Nanobody substitutions against a protein adenylyltransferase

Target, a protein adenylyltransferase or one domain of it: MSVQIDIPKEKISEFCKKHGINKLMLFGSVLRSDFSEESDVDILVEFDSESIPTYFELSAMQDELSSILGRKVDLRTPNELSHYFRERVMTEAVVQYHAG

Starting nanobody, numbered sequentially rather than by an antibody scheme: EVQLVESGGGVVQPGGSLRLSCAASGFTFSKNYMYWYRQAAGIERELIASISGKGGTVYVDSVKGRFTISRDNSENTMYLQMNSLRAEDTGLYYCAKNKPGAEPEDTEDDDNYYWGQGTLVTVSS

Predicted complex (target, then binder):
């Protein structure tokens, strides 16, 4: 599996720091050769706060990431993944940002 | 225990400005998202702005460009600078934080938040 798009690392780092994101990962088709110009970019985030942000923030972050990447982003947290999918996704996901 | 105390509300004319404060205690302020909500008479509370522990902000469209949320983690205080106020901004303004362990789908339920008492903002027409 390999990342099928170029990631603007500086912009992603600034985004993650601003929003208190501890880790940002790619998963899904963006890691496979069947990824196309029409595919959404599936992104998984973990936060460094004692609570998870609301859907309000997640929706705004999704829109901001979509602008940064120039593609539609589907933003998820680990707890939003089904129990079975969560374990596999967490194993296969490719880290793009990890706080220090 | 968690305590949130709002202040700074008052009466202002349209186009005017107010600055609200929220003094927080009983939790690690810098590790928590903080929120401003408002409630007009007879309406459910609505989220208007949030701020991450690191200062990242999100606003609803109706207040973008007019309101600025900020925080001072050394003083455990959150602020809302409200400019270009309109009659529709009239209401009780609440500061809030999520309870520990809340999930995004749980955040639509008022019972998953700690709330302040509110501070009244009246924009007279």

All structures and effects described here are computed predictions, not measurements, and real binding may differ.

The first variant is Glu103Leu + Pro104Tyr, in CDR3. Binder Glu103 hydrogen-bonds to target Asn79, and Pro104 rests against target Ile52, Tyr55 and Leu58. Predicted affinity falls, so the starting design remains the incumbent, the best so far. The variant has no reliable placement on the target. Tyrosine may fit poorly where the compact, rigid proline sat, but the two substitutions cannot be judged separately.

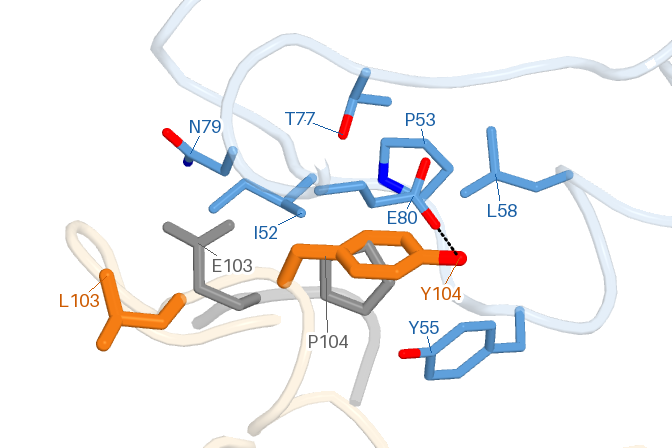
Glu103Leu + Pro104Tyr near target Ile52, Tyr55, Leu58 and Asn79, with old side chains gray, new ones orange and target residues blue. Throughout, dashed lines are the polar contacts of just the one model drawn; the text counts only contacts that most of the models share.

Ser52Leu + Asn98His + Ala102Ile spans two loops. Ser52 in CDR2 hydrogen-bonds to the backbone of target Lys18 and touches target His19. In CDR3, Asn98 bonds to the backbone of target Ile52, which binder Ala102 only grazes. This variant comes out behind in the prediction. No dependable complex emerges, leaving crowding by the larger side chains as an unconfirmed explanation.

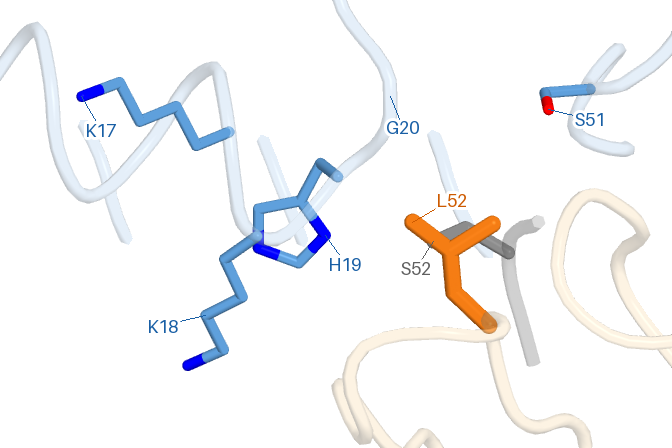
Ser52Leu beside target Lys17, Lys18 and His19.

Val58Met changes a CDR2 residue that lies against Phe56, Glu57 and Ala60 of the target. Computed binding goes down, and the binder's position becomes uncertain. Since methionine is also hydrophobic, its shape or flexibility may be the problem.

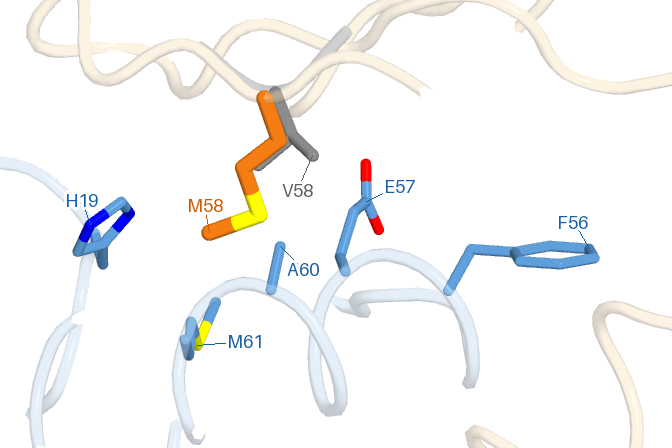
Val58Met with target Phe56, Glu57, Ala60 and Met61.

Asn98Asp + Glu108Asp alters the CDR3 asparagine bonded to the backbone of target Ile52, along with a glutamate that has no consistent partner. The pair is predicted to be harmful, and yields no trustworthy pose. Aspartate lacks asparagine's hydrogen-bond donor and would bring a charge close to the target backbone, which plausibly matters more than shortening binder residue 108.

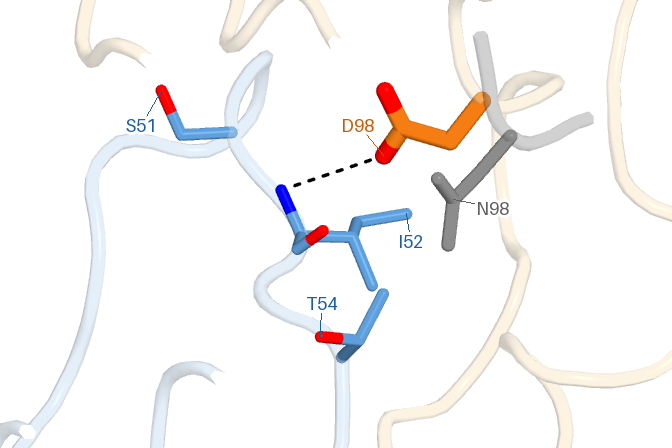
Asn98Asp near target Ser51, Ile52 and Thr54.

Thr28Ala + Asn32Ser + Pro100Tyr changes residues around target Glu50. Asn32 in CDR1 hydrogen-bonds to it, while Thr28 in CDR1 and Pro100 in CDR3 brush it. Predicted affinity falls. With no well-defined complex to inspect, a lost polar contact cannot be distinguished from a change in loop shape.

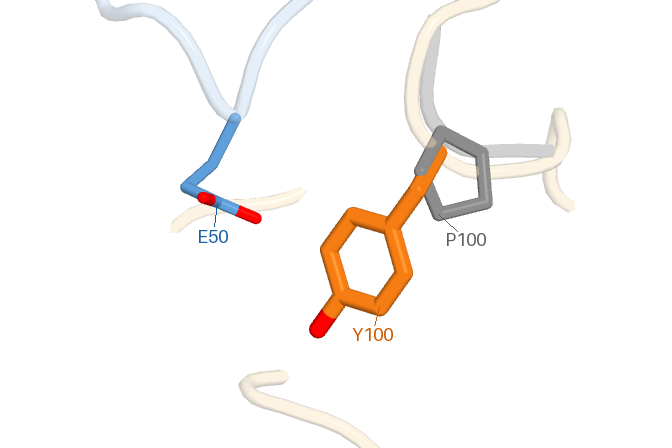
Pro100Tyr near target Glu50.

Tyr33Gln replaces a CDR1 tyrosine that hydrogen-bonds to the backbone of target His19 and lies against target Pro53 and Glu57. The variant comes out behind in the prediction and cannot be placed with confidence. Glutamine can still form hydrogen bonds, so the loss of the broad aromatic surface is the likelier cause.

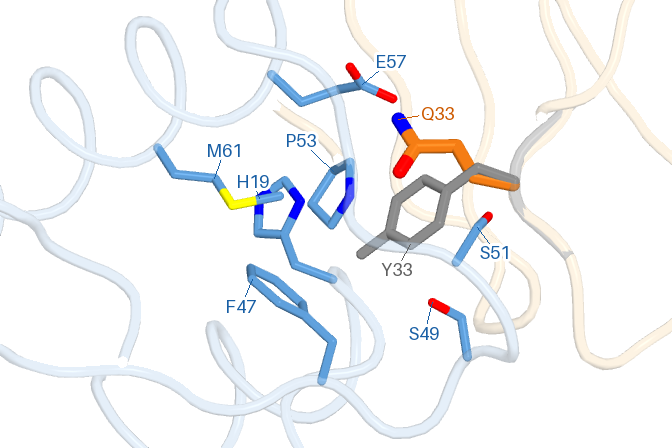
Tyr33Gln, laid onto the earlier design's pose, with target His19, Pro53 and Glu57.

Tyr33Trp + Thr107Ser changes the same tyrosine together with a CDR3 threonine that touches target Thr54. Computed binding goes up, and this variant becomes the incumbent. Trp33 gives up the bond to target His19 but keeps target Pro53 and Glu57 and reaches target Met61. Ser107 still touches target Thr54, now joined by binder Pro104. The larger ring may repay the lost bond with extra packing, although the serine could also contribute.

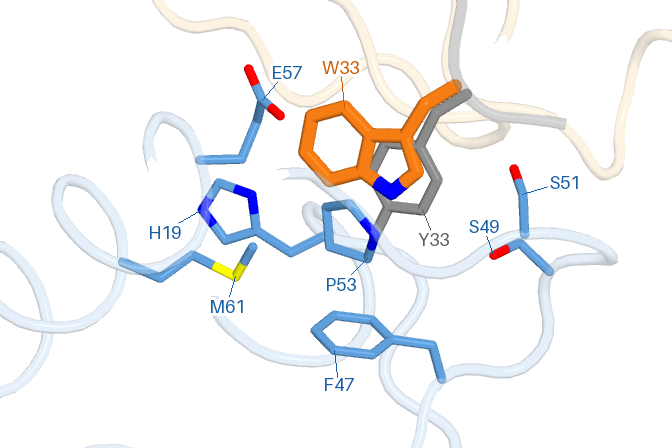
Tyr33Trp among target His19, Pro53, Glu57 and Met61.

Gly56Gln adds a side chain in CDR2, where the glycine makes a backbone-to-backbone hydrogen bond with target Lys18. The substitution is predicted to be harmful and is not kept. Gln56 lies against target Lys18 and His19, but the backbone bond disappears, as do binder Ser52's contacts with those residues and binder Asn98's bond to target Ile52. A side chain here may keep the loop from seating closely.

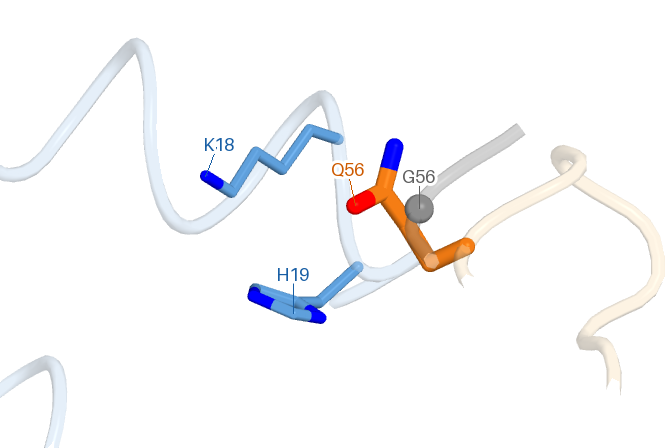
Gly56Gln beside target Lys18 and His19.

Trp33Tyr + Val58Phe + Glu103Ile involves all three CDRs. Trp33 covers target Pro53, Glu57 and Met61, Val58 meets target Phe56, Glu57 and Ala60, and Glu103 bonds to target Asn79. Predicted affinity rises, and all three are carried forward. The restored Tyr33 recovers its bond to the backbone of target His19 while keeping tryptophan's packing partners. Phe58 retains valine's contacts and adds target His19 and Met61, whereas Ile103 loses its hydrogen bond and merely skims target Ile52. A rigid ring spread across the target's helical surface is an appealing explanation, but its contribution is not isolated.

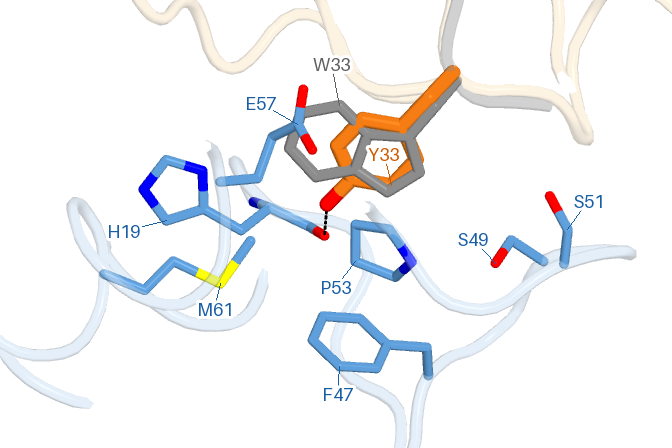
Trp33Tyr with target His19, Pro53, Glu57 and Met61.

Asn98Ile + Glu105Gly lies within CDR3. In the incumbent, Asn98 has only glancing contact with target Ser51, Ile52 and Thr54, and Glu105 leans on target Tyr55. The variant comes out far ahead in the prediction and takes over as incumbent. Ile98 settles against target Ser51 and Thr54, Gly105 hardly reaches target Tyr55, and binder Asn32 gains packing with target Glu50. Isoleucine may fill space that an underused polar group left open. Glycine may also free the loop or help by removing a negative charge near an acidic surface.

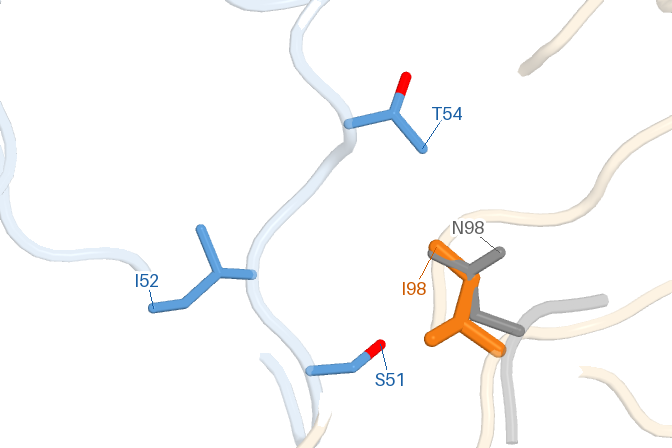
Asn98Ile with target Ser51, Ile52 and Thr54.

Phe58Val + Pro104Ile replaces the CDR2 ring spanning target His19, Phe56, Glu57, Ala60 and Met61, and the CDR3 proline on target Ile52, Tyr55 and Leu58. Computed binding goes down sharply. Val58 holds only target Phe56 and Ala60, while Ile104 lies against target Pro53, Thr54, Tyr55 and Thr77. In CDR1, Lys31 loses a salt bridge with target Asp48 and Asn32 lets go of target Glu50. Reduced coverage of the helical surface and a reshaped CDR3 could both contribute.

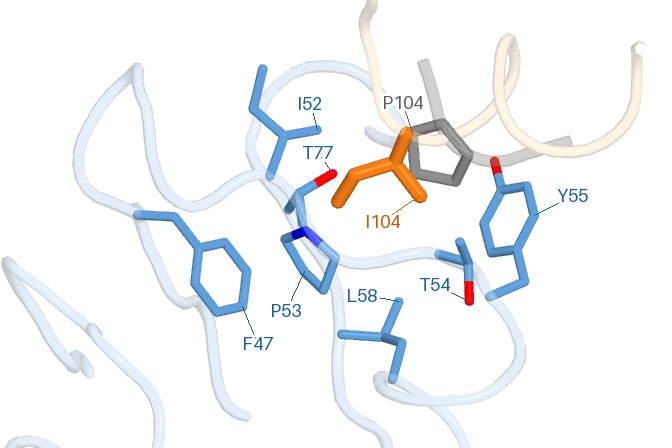
Pro104Ile among target Ile52, Pro53, Thr54, Tyr55 and Thr77.

Lys54Gly removes a CDR2 side chain that lies against target Lys17 and Lys18. This substitution is predicted to be helpful and joins the incumbent. Gly54 forms a backbone-to-backbone hydrogen bond with target Lys18. CDR1 also adjusts: Lys31 trades its backbone bond with target Glu50 for a salt bridge and gains a backbone hydrogen bond to target Ser51, which binder Tyr33 now touches too, while binder Asn32 loses target Glu50. Removing a positive charge beside two lysines probably relieves repulsion, and glycine may let the backbones pair more easily.

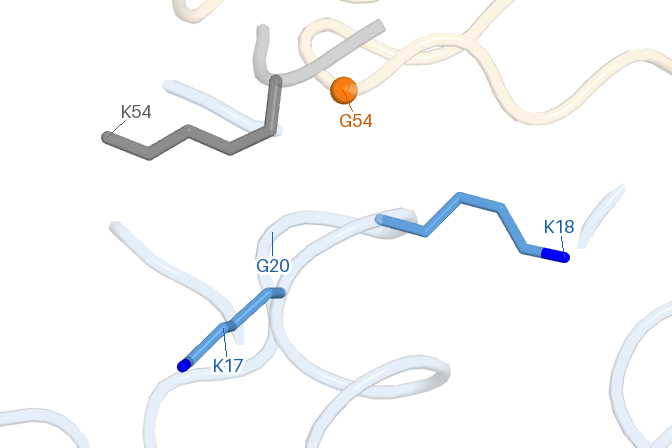
Lys54Gly beside target Lys17, Lys18 and Gly20.

Gly105Trp + Ser107Trp puts two large rings in CDR3. By now Gly105 shares a backbone hydrogen bond with target Pro53, and Ser107 touches target Thr54. Predicted affinity falls steeply. Trp105 contacts target Tyr55 and Glu80, Trp107 contacts target Thr54 and Tyr55, and binder Pro104 gains contacts too. However, the bond to target Pro53 is lost, as are those from binder Tyr35 to target Ile52 and binder Gly54 to target Lys18. The bulk appears to buy local packing at the expense of the overall fit.

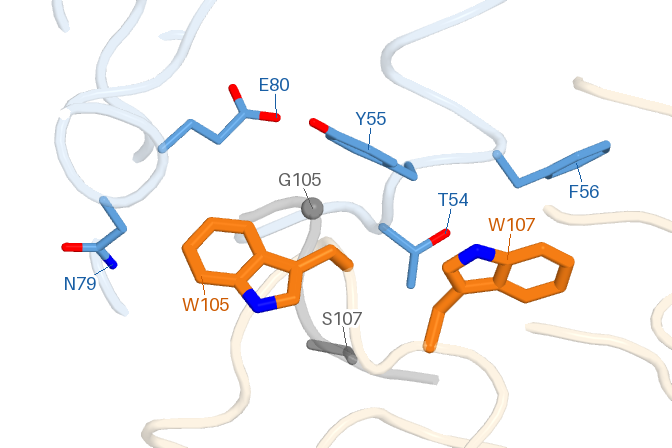
Gly105Trp + Ser107Trp near target Thr54, Tyr55 and Glu80, with the old binder laid onto the new pose.

Gly101Leu + Tyr113Phe changes two CDR3 residues that only graze target Ile52 and Thr54, respectively. The pair comes out far behind in the prediction. Leu101 skims target Ser49 and Phe113 stays marginal, so local contacts explain little. Elsewhere, binder Ser52 gains contact with target His19, but Thr28 and Lys31 lose their polar links to target Glu50, and Tyr33 loses target Ile52. An altered CDR3 conformation may be disturbing CDR1.

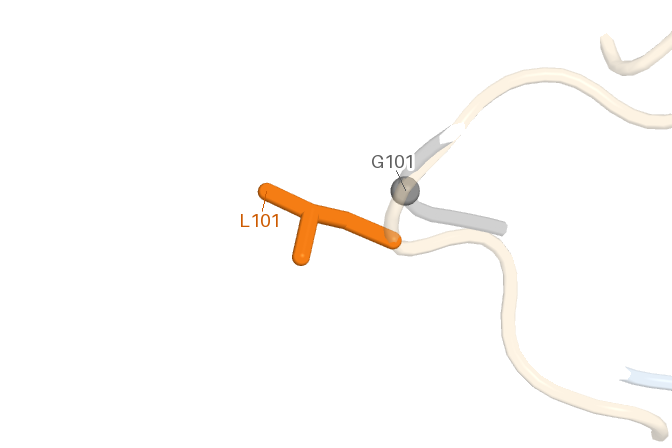
Gly101Leu, with no target residue close enough to be drawn.

Ser52Val + Gly101Pro replaces the CDR2 serine bonded to the backbone of target Lys18 and the CDR3 glycine at the edge of target Ile52. Computed binding goes down by a wide margin, with no credible pose. Valine has no hydroxyl to make that bond, and proline restricts the backbone angles open to glycine, so either could be responsible.

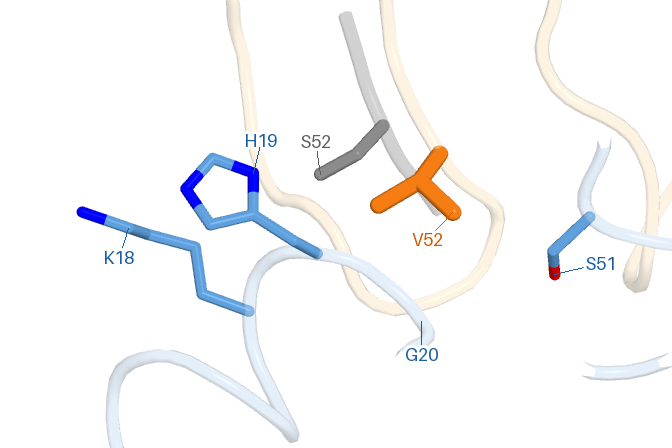
Ser52Val near target Lys18, His19 and Gly20.

Gly55Lys changes a CDR2 glycine in faint contact with target Lys18. Predicted affinity falls. The new lysine makes equally little contact, and neighboring Gly54 loses its backbone bond with target Lys18. Charge repulsion or the loss of glycine's flexibility may unsettle the turn.

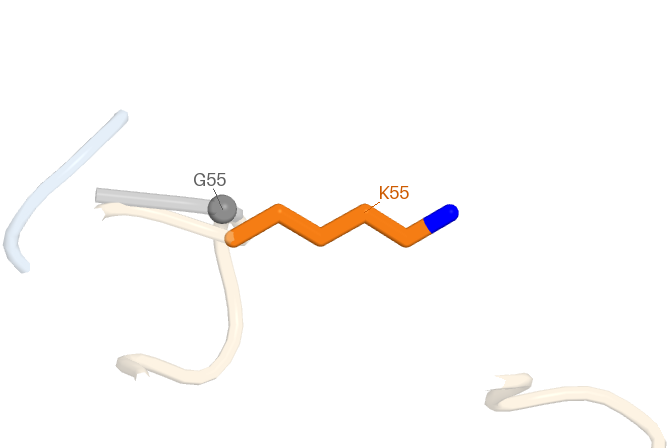
Gly55Lys, with no target residue near enough to show.

Tyr35Phe + Gly55Asn + Phe58Tyr spans CDR1 and CDR2. Tyr35 hydrogen-bonds to target Glu57 and the backbone of target Ile52, and lies against target Thr54 and Glu57. Gly55 brushes target Lys18, and Phe58 covers the helical patch that includes target Met61. Together the substitutions are predicted to be harmful. Phe35 keeps only target Thr54, Asn55 remains peripheral, and Tyr58 gains a hydrogen bond to target His19 but loses target Met61. Binder Asn32, Ser52 and Gly56 gain contacts, while Thr28 and Lys31 release target Glu50. Losing the Tyr35 hydroxyl is a plausible cost, though it is not tested alone.

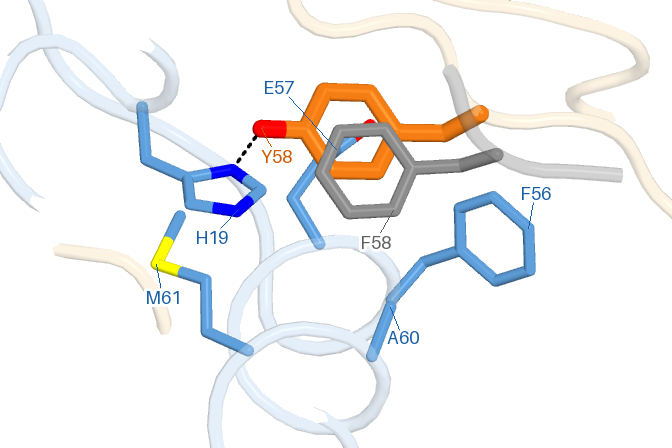
Phe58Tyr with target His19, Phe56, Glu57, Ala60 and Met61.

Gly55His + Pro104Leu changes the same CDR2 glycine near target Lys18 and the CDR3 proline, which now sits against target Phe47 and Pro53. The prediction puts this variant far behind the incumbent. His55 adds no firm contact, and Leu104 leaves target Phe47 to lie along target Pro53, Thr54 and Tyr55. CDR1 loses its polar links to target Glu50 and the packing of Tyr33 against target Ile52. The resemblance to the Pro104Ile variant suggests that proline's shape matters, although histidine may share the blame.

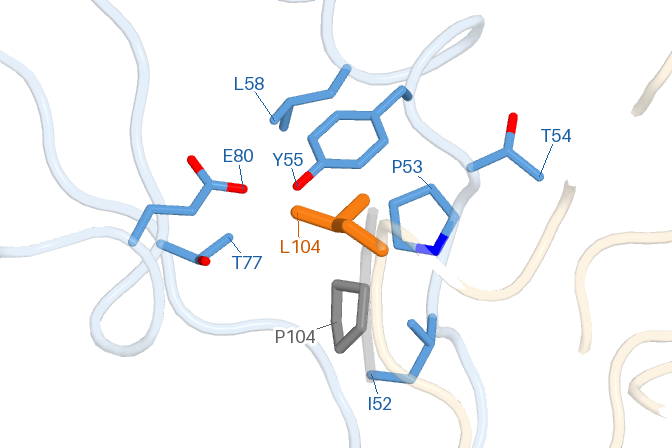
Pro104Leu near target Pro53, Thr54 and Tyr55.

Gly56Asp introduces an acid in CDR2, where glycine now only lightly touches target Lys18 and His19. It is predicted to be strongly harmful, and the complex is no longer well defined. The nearby target lysine evidently does not make a negative charge welcome. Taken with Gly56Gln, this suggests that the turn needs glycine's small size or backbone freedom.

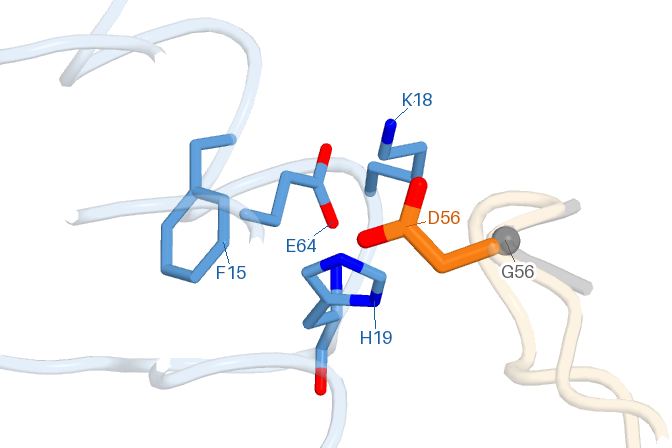
Gly56Asp, laid onto the earlier design's pose, with target Phe15, Lys18, His19 and Glu64.

The best design overall is the incumbent established by Lys54Gly. Relative to the start it carries Lys54Gly + Val58Phe + Asn98Ile + Glu103Ile + Glu105Gly + Thr107Ser, with binder position 33 back at tyrosine. It comes out far ahead of the starting nanobody in the prediction, and its interface is modelled with confidence.

Final sequence: EVQLVESGGGVVQPGGSLRLSCAASGFTFSKNYMYWYRQAAGIERELIASISGGGGTFYVDSVKGRFTISRDNSENTMYLQMNSLRAEDTGLYYCAKIKPGAIPGDSEDDDNYYWGQGTLVTVSS

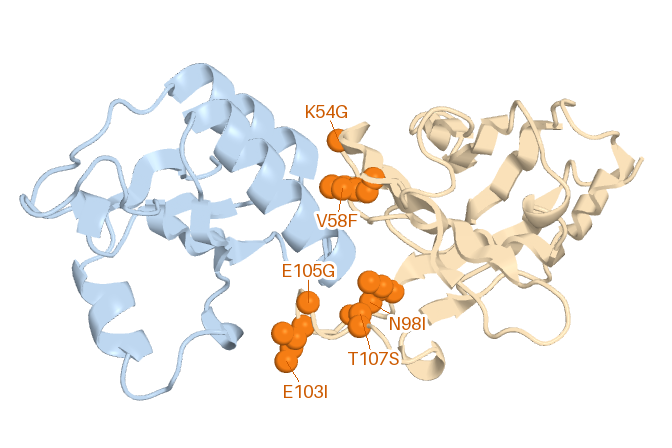
The whole final complex, with the target pale blue, the binder pale orange and side chains that differ from the start as orange spheres.

The predictions favor a binder with an aromatic center. Binder Tyr33 covers target Ser51, Ile52, Pro53, Glu57 and Met61 and bonds to the backbone of target His19. Tryptophan also appears workable there, whereas glutamine does not. Binder Tyr35 supplies hydrogen bonds to target Glu57 and the backbone of target Ile52, and Phe58 spans the helical surface formed by target His19, Phe56, Glu57, Ala60 and Met61. Framework Leu47 and Val60 flank target Phe56, and binder Ser50 bonds to target Glu57, though these three are never varied.

Around that center, the predictions favor small residues in the CDR2 turn: Ser52 and Gly54 to bond with the backbone of target Lys18, and glycines at binder positions 55 and 56. In CDR1, Thr28 and Lys31 give target Glu50 a hydrogen bond and a countercharge. The favored CDR3 sets nonpolar Ile98 and Ala102 against target Ile52, Ile103 against target Asn79 and Pro104 against target Phe47 and Pro53, with Gly105 pairing to the target backbone and Ser107 on target Thr54. These CDR3 preferences are less certain because they come from combined substitutions. The predictions argue against lysine facing target Lys17 and Lys18, side chains on the CDR2 glycines, bulk at binder positions 105 and 107, and replacing binder Gly101 or Pro104. Extra local contacts are a poor trade in these predictions when hydrogen bonds elsewhere in the interface are lost with them.